Shaping an antibody against the RecR Toprim domain

The target is the Toprim domain of recombination protein RecR from Ureaplasma parvum serovar 3: TKLMIVTTNEDLERIESANIYNGLYHITNGEISLRKNVVIEHTNIKTIKERVLNGSFKEIIIATSYTHDGEVTADYIIRMLEDIKDLQIYRIGFGIP

The starting binder is an antibody Fv: VH: QVQLQESGPGLVKPSETLSLTCTVSGFPIIGNNWHWVRQAPGKGLEWLGVIRNGGITEYNTPFTSRLTISVDTSKNQFSLKLSSVTAADTAVYYCARSLTAYLDHWGQGTLVTVSS VL: EIVLTQSPDFQSVTPKEKVTITCRASQSIDDGLHWYQQKPDQSPKLLIKHASILLSGIPSRFSGSGSGTDFTLTINSLEAEDAATYYCQQSYDSLYTFGQGTKLEIK

The two are predicted to dock like this:
């Protein structure tokens, strides 16, 4: 019922090793970045909405970095999901469960 | 519906500690970022700091030695303590929420006057 | 510290006119710039996020543009209710800063 959105497989492994999360993951493989010229098509972000619509998720946890790029990415995801009813969206950063 | 409400003494003596609490309804404290912003009479907005998930705090540079922001998850509250106040700390104090990078929910603000 | 400098500090304006407010950052902040409106005796209200994205419920006469160091808030046809002080805020750096504010008054 929970989906955690992480940027890389390494981030997933860190969270798993801390043994603090018991849910599913979505790995974006990057963050949107004007500075680095990373657009959404370079990432696995667009598939999040279909996965949420086809699943039974009630909580979305956005665990992109606490940098500008990570916050832009988080905001894009929030906007993409905002029309989905009964969905709670949370924000965390790495190193802090 | 999200509501943030500041509370605390409206008058604080110089050299003492200003202490405010923000009570949050409609969102859990966990999973959000919680900010304090102040505004001296007739002046602009001044960002004081934030407490993020996991207790990570960041304080605006002039306040690093005097400011503490903390969370009480059991009461769904976060608070501000500003030590060694002077008349320059007289302001309306706002609590605010961010999920990402901007302050999308604000309290109504509470005036705190520092005076003998 | 990233300093945001708004221009003008104060402007007296006539309804129906186009109003432009600028915000200049002391370094590039990409699109990490957000605009707020504060009416007298009220809390600030978020209008525009990430330089150009208008919040739901905000009238379409408001728009924002810019990236890097130079940002603009435009009110295309001013209404009397738009009399307020406007602030820009950057989030590019984790230590947020606000511009000094631009006060708009109705003539």
């Amino acid at each position: 019922t929970k989906l955690m959105i992480v940027t890389t497989n390494e981030d997933l492994e860190r969270i798993e090793s801390a043994n603090i999360y018991n849910g599913l993951y979505h790995i974006t493989n990057g963050e949107i970045s004007l500075r680095k010229n990373v657009v959404i098509e370079h990432t696995n972000i667009k598939t999040i909405k279909e996965r949420v619509l086809n699943g039974s998720f009630k909580e979305i946890i956005i665990a992109t970095s606490y940098t500008h790029d990570g916050e832009v990415t988080a905001d894009y995801i929030i906007r993409m999901l905002e029309d989905i009813k009964d969905l709670q969206i949370y924000r965390i950063g790495f190193g802090i469960p | 519906q999200v509501q943030l409400q500041e509370s605390g003494p409206g008058l604080v003596k110089p050299s003492e500690t200003l202490s405010l609490t923000c009570t949050v309804s409609g969102f859990p404290i966990i999973g959000n970022n919680w900010h304090w912003v102040r505004q001296a009479p007739g002046k602009g907005l001044e960002w004081l700091g934030v407490i993020r998930n996991g207790g990570i705090t960041e304080y605006n540079t002039p306040f690093t030695s005097r400011l503490t922001i903390s969370v009480d998850t059991s009461k769904n509250q976060f608070s501000l303590k500003l030590s060694s106040v002077t008349a320059a700390d007289t302001a309306v104090y706002y609590c605010a929420r961010s999920l990402t990078a901007y302050l999308d929910h604000w309290g109504q603000g509470t005036l705190v006057t520092v005076s003998s | 510290e990233i300093v945001l400098t708004q221009s003008p500090d104060f402007q007296s304006v006539t309804p129906k006119e186009k109003v432009t407010i600028t915000c200049r950052a002391s370094q590039s902040i990409d699109d990490g710039l957000h605009w707020y409106q504060q009416k007298p005796d009220q809390s600030p209200k978020l209008l525009i996020k990430h330089a150009s994205i208008l919040l739901s419920g905000i009238p379409s006469r408001f728009s924002g543009s810019g990236s890097g160091t130079d940002f603009t808030l435009t009110i295309n046809s001013l209404e009397a209710e738009d009399a307020a002080t406007y602030y820009c805020q950057q989030s590019y750096d984790s230590l947020y800063t606000f511009g000094q504010g631009t006060k708009l008054e109705i003539k």

Heavy- and light-chain residues carry the prefixes H: and L:, target residues carry none, and numbering runs sequentially along each chain. All structures and outcomes here are computed, with no experiment behind them.

The site combines a helical stretch from His68 to Arg79, a strand from Gln88 to Ile92, and loops bearing Leu34, Arg35, Tyr66 and Phe94. CDR-H1 and CDR-H2 meet the strand, CDR-H3 spans strand and helix, and the light chain lies along the helix. Each round alters the template, meaning the best design so far.

Round 1 puts arginine in place of H:Asn53 in CDR-H2 and is predicted to destabilize the complex severely. The asparagine rests against Ile92, where a long, charged side chain may not fit. The variant yields no reliable binding arrangement to check this against.

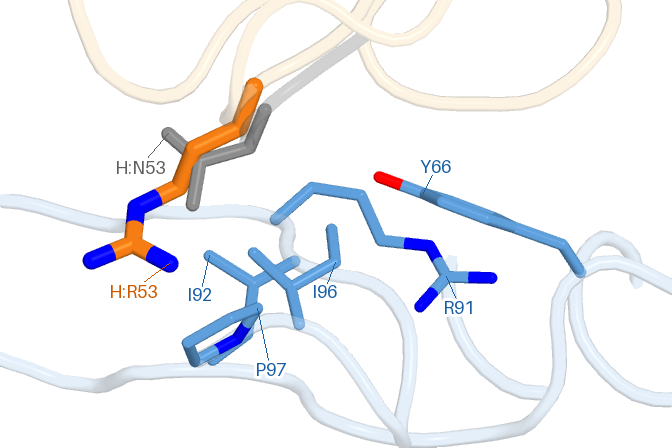
Arginine in place of H:Asn53 near Arg91 and Ile92, with the old side chain gray, the new one orange and target residues blue. Each close-up shows one of several predicted models, with close polar atoms joined by dashes; the text goes by what most predictions agree on, which may be fewer bonds.

In round 2, arginine in place of the framework residue L:Lys49 is expected to help, and it enters the template. Both side chains form a salt bridge with Asp75. Arginine's broader charged group may engage the carboxylate well enough to offset its closeness to the positive Arg79.

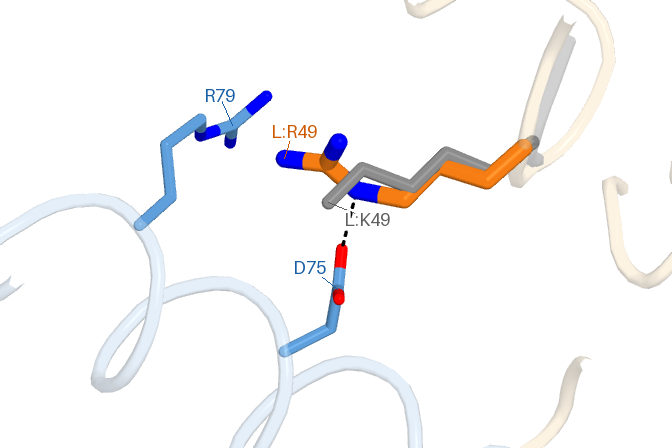
Arginine in place of L:Lys49, with Asp75 and Arg79.

Round 3 tries glutamate in place of L:Ile53 in CDR-L2, which is expected to hurt. Isoleucine only grazes Arg79, while glutamate pairs with it but also approaches the negative Glu82. Among other shifts, H:Tyr102 lets go of Asp75. These costs may outweigh the new salt bridge.

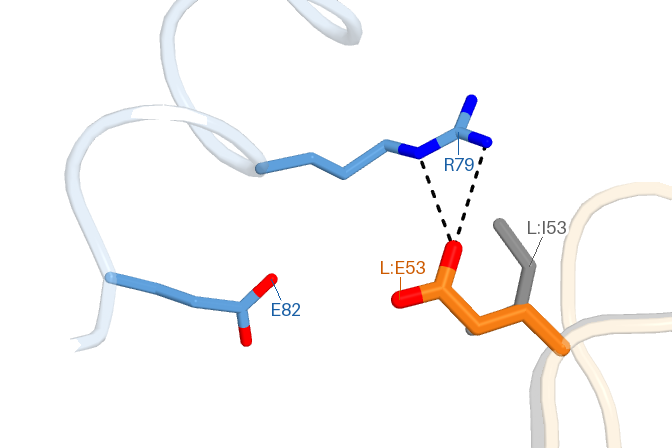
Glutamate in place of L:Ile53 near Arg79 and Glu82, with the old binder laid onto the new pose.

Round 4 combines methionine in place of H:Phe27 in CDR-H1 with serine in place of H:Arg52 in CDR-H2, and is predicted to destabilize the complex. Neither residue at H:27 keeps a lasting contact. Serine gives up arginine's packing against Tyr66, a plausible cause, though the effects cannot be separated.

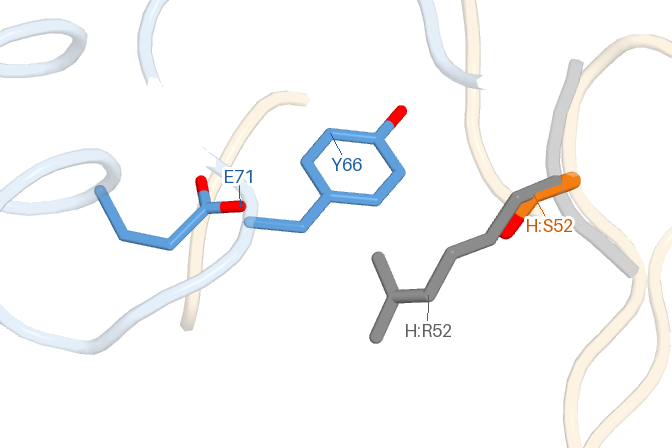
Serine in place of H:Arg52, with Tyr66 and Glu71.

Phenylalanine in place of L:Asp31 in CDR-L1 and asparagine in place of L:Arg49 make up round 5, and together they are expected to hurt. The aspartate's hydrogen bond to His68 and the arginine's salt bridge to Asp75 give way to glancing contacts with Leu34 and Asp75. New hydrogen bonds elsewhere apparently fail to compensate.

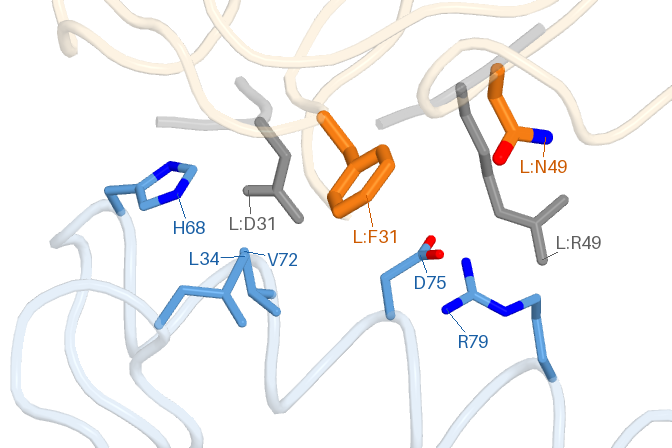
Phenylalanine in place of L:Asp31 and asparagine in place of L:Arg49, with Leu34, His68 and Asp75.

Round 6 brings glycine in place of H:Arg52 and glutamate in place of H:Thr100 in CDR-H3. The pair is expected to hurt badly, and the antibody cannot be placed with confidence. Glycine removes the side chain that meets Tyr66, while threonine's niche among Glu71, Ala74 and Asp75 probably repels another acid.

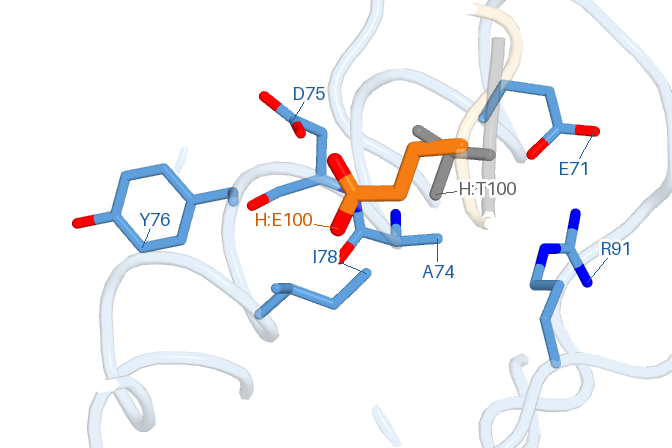
Glutamate in place of H:Thr100 near Glu71, Ala74 and Asp75, with the variant laid onto the earlier design's pose.

With threonine in place of L:Tyr92 in CDR-L3, round 7 is predicted to destabilize the complex. Both residues lie against His68, so the contacts explain little. An aromatic ring may simply cover the histidine better.

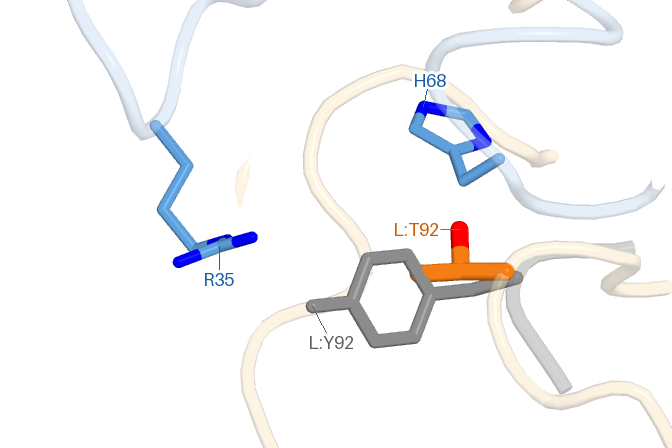
Threonine in place of L:Tyr92, with Arg35 and His68.

Round 8 sets leucine in place of H:Gly54 in CDR-H2 and glutamate in place of L:Asp30 in CDR-L1. This is predicted to stabilize the complex, and both replacements join the template. The longer acid trades contact with Leu34 for a hydrogen bond to His68, while staying near the like-charged Asp69. Leucine, like glycine, finds no consistent partner in this model. Neither replacement can take sole credit.

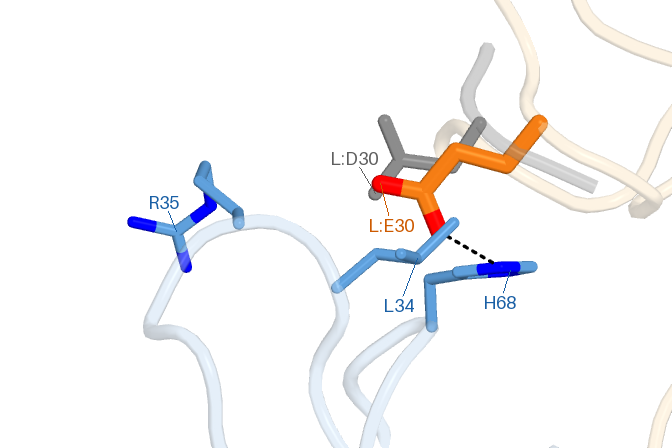
Glutamate in place of L:Asp30, with Leu34, Arg35 and His68.

Tyrosine in place of L:Ile53, in round 9, is predicted to leave stability about the same, so the template keeps isoleucine. The ring leans on Arg79, as isoleucine now does, and its extra bulk seems to add little.

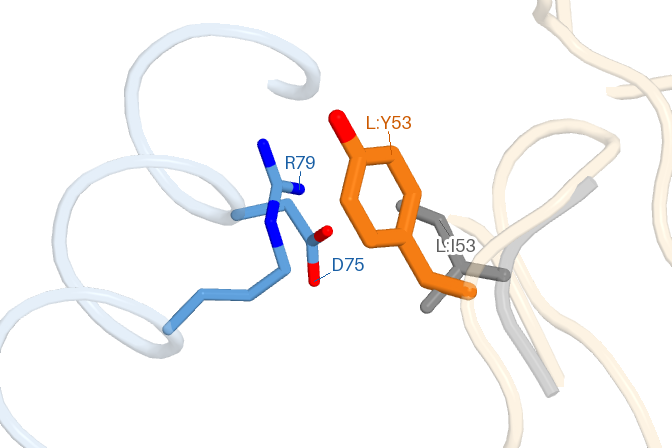
Tyrosine in place of L:Ile53, with Asp75 and Arg79.

Round 10 pairs valine in place of H:Thr100 with asparagine in place of L:Glu30, and is predicted to destabilize the complex sharply. Valine extends threonine's contact with Ala74 to Asp75 and Ile78, but offers no hydroxyl to this acidic neighborhood. Asparagine loses glutamate's hydrogen bond and only brushes His68. Either change could be responsible.

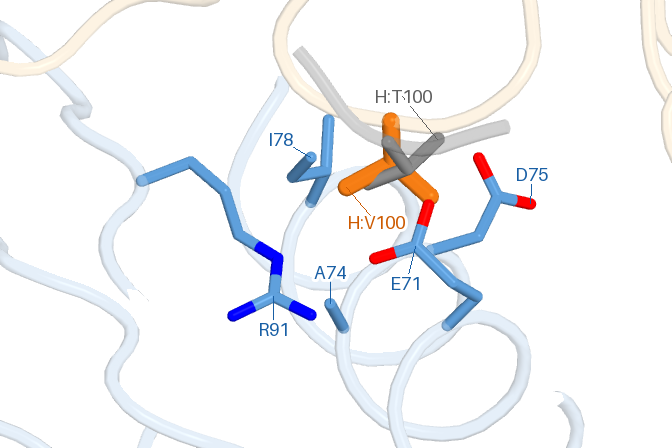
Valine in place of H:Thr100, with Ala74, Asp75 and Ile78.

In round 11, leucine in place of L:Ile53 is expected to make little difference and is not kept. Packing against Arg79 loosens to faint contact with it and Asp75, suggesting that this packing contributes little.

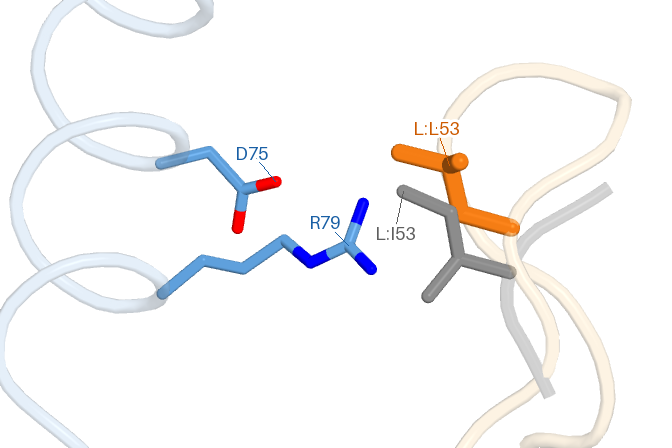
Leucine in place of L:Ile53, with Asp75 and Arg79.

Round 12 puts lysine in place of H:Leu99 in CDR-H3, a replacement that is expected to help and is carried forward. Lysine gives up Tyr90 but still lies along Ile78 and Arg91, and it adds a hydrogen bond to the Ile89 backbone. Its carbon chain seems to do leucine's job while its amine reaches the strand. Meanwhile, H:Leu54 settles against Ile92 and H:Ile56 against Tyr66.

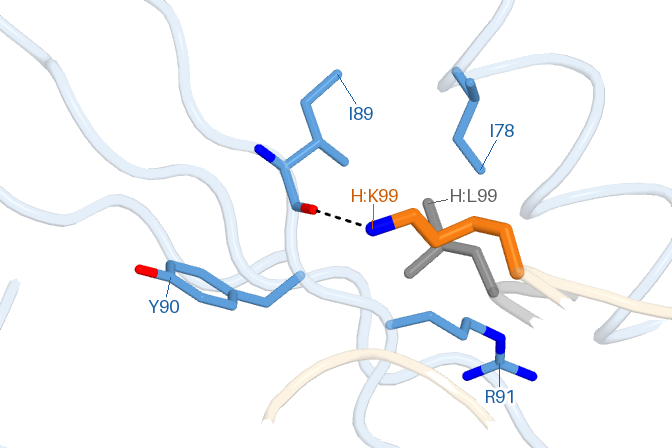
Lysine in place of H:Leu99, with Ile78, Ile89, Tyr90 and Arg91.

Leucine in place of H:Lys99 and lysine in place of L:Arg49 restore two starting residues in round 13, and are predicted to destabilize the complex greatly. The Asp75 salt bridge survives, but the Ile89 hydrogen bond goes, along with the CDR-H2 packing just gained. This agrees with rounds 2 and 12, which test each position alone.

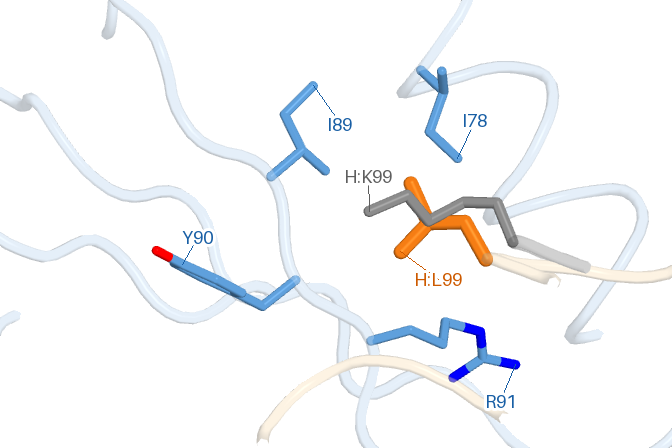
Leucine in place of H:Lys99, with Ile78, Ile89, Tyr90 and Arg91.

Round 14, with glycine in place of H:Leu54 and valine in place of H:Thr100, is expected to hurt a great deal. Glycine abandons leucine's contacts with Ile92 and Phe94, and valine loses threonine's with Glu71. The salt bridge from H:Arg52 to Glu71 and the hydrogen bond from H:Asn53 to the Arg91 backbone also vanish. Valine now features in two large setbacks, though never alone.

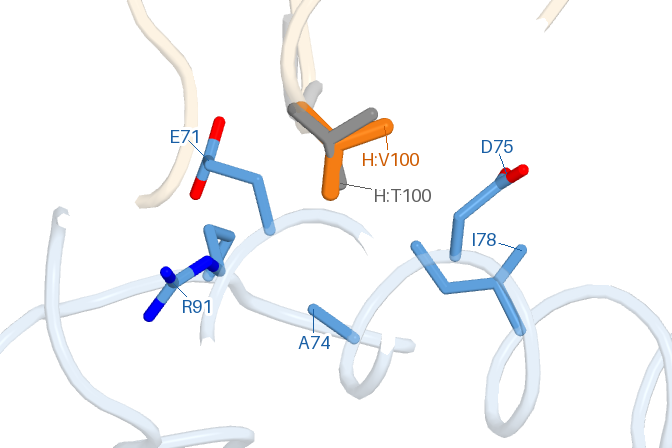
Valine in place of H:Thr100, with Glu71, Ala74 and Asp75.

Round 15 introduces tyrosine in place of H:Leu54 and phenylalanine in place of H:Tyr102 in CDR-H3. The combination is predicted to destabilize the complex. The new tyrosine still covers Ile92 and Phe94, whereas phenylalanine touches Asp75 without the old hydrogen bond. That missing hydroxyl is a reasonable suspect, although H:Ile56 also slips off Tyr66.

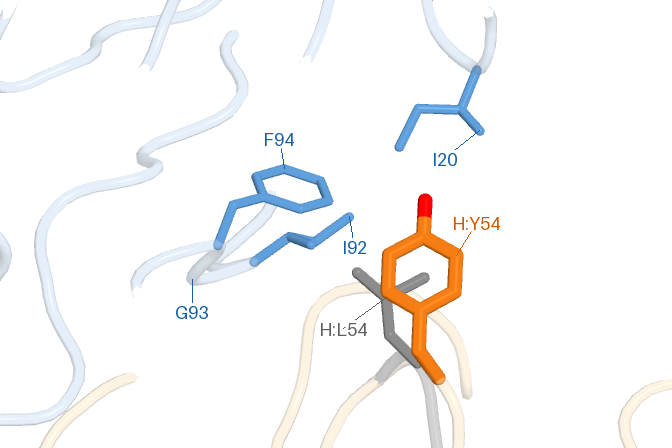
Tyrosine in place of H:Leu54, with Ile92, Gly93 and Phe94.

Glutamate in place of L:Tyr92 is expected to hurt in round 16. Contact with His68 persists, as it does with threonine, so no lost partner accounts for the result. Both replacements fit a preference for a ring here.

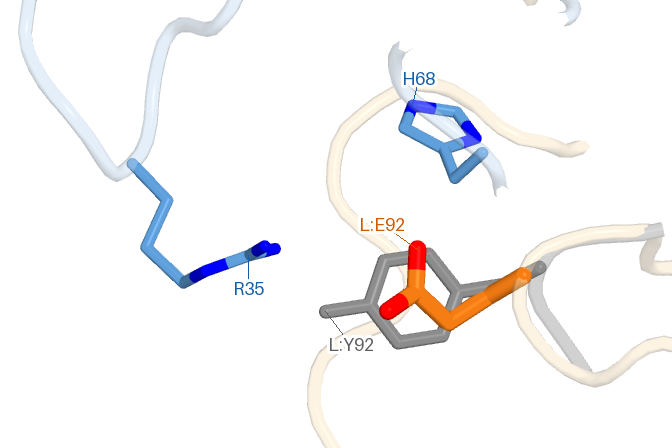
Glutamate in place of L:Tyr92, with Arg35 and His68.

Round 17 tries leucine in place of H:Gly31 in CDR-H1 and is predicted to destabilize the complex strongly. Leucine reaches Tyr90, but glycine's backbone-to-backbone hydrogen bond with Arg91 disappears, and CDR-H2 loses contacts with Glu71, Ile92 and Tyr66. A bulky side chain probably holds the loop away from the strand.

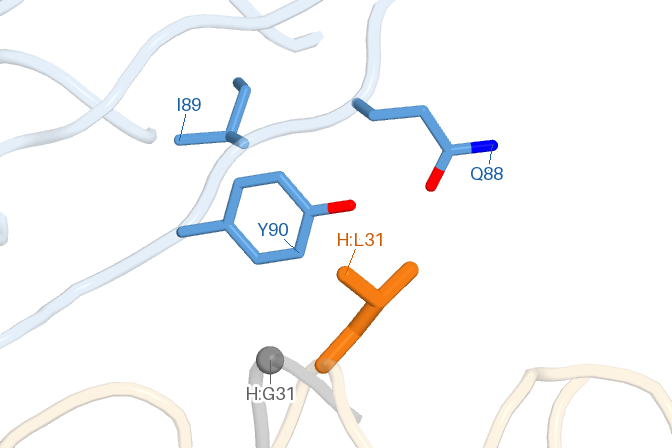
Leucine in place of H:Gly31 near Gln88, Ile89 and Tyr90, with the old binder laid onto the new pose.

The best design overall is the template from round 12, carrying H:Leu54, H:Lys99, L:Glu30 and L:Arg49. Its interface is modelled with confidence, and its complex is predicted to be far more stable than the starting one.

Its sequence is: VH: QVQLQESGPGLVKPSETLSLTCTVSGFPIIGNNWHWVRQAPGKGLEWLGVIRNLGITEYNTPFTSRLTISVDTSKNQFSLKLSSVTAADTAVYYCARSKTAYLDHWGQGTLVTVSS VL: EIVLTQSPDFQSVTPKEKVTITCRASQSIEDGLHWYQQKPDQSPKLLIRHASILLSGIPSRFSGSGSGTDFTLTINSLEAEDAATYYCQQSYDSLYTFGQGTKLEIK

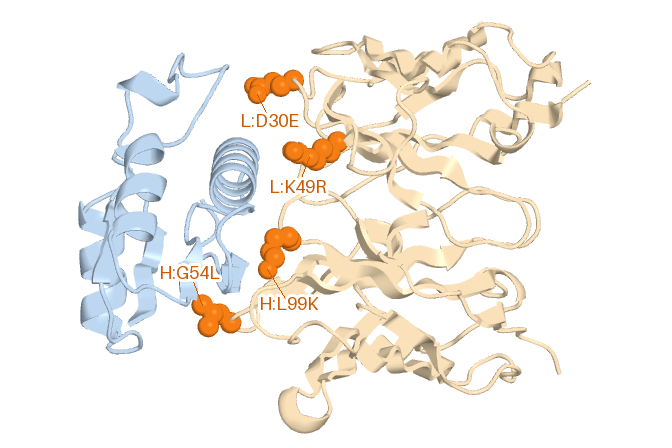
The whole final complex, with the target pale blue, the binder pale orange and side chains that differ from the start as orange spheres.

Against this target, the predictions favor hydrogen bonds to the strand's backbone: glycine at H:31 and asparagine at H:53 for Arg91, and a long, amine-tipped lysine at H:99 for Ile89. Beside them, H:Leu54 supplies hydrophobic cover for Ile92 and Phe94, and H:Arg52 reaches both Tyr66 and Glu71.

Along the helix, they favor polar partners for Asp75, with arginine at L:49 and, on evidence from paired replacements only, hydroxyl-bearing H:Thr100 and H:Tyr102. His68 appears best served by an aromatic ring at L:92 and a hydrogen-bonding aspartate at L:31. The role of L:Glu30 is less certain, since its bond to His68 is absent from the final model.

Position L:53 tolerates leucine or tyrosine, but the predictions argue against glutamate there or at L:92, and against bulk at H:31 or H:53. They also suggest caution about shortening H:Arg52 or putting valine or glutamate at H:100.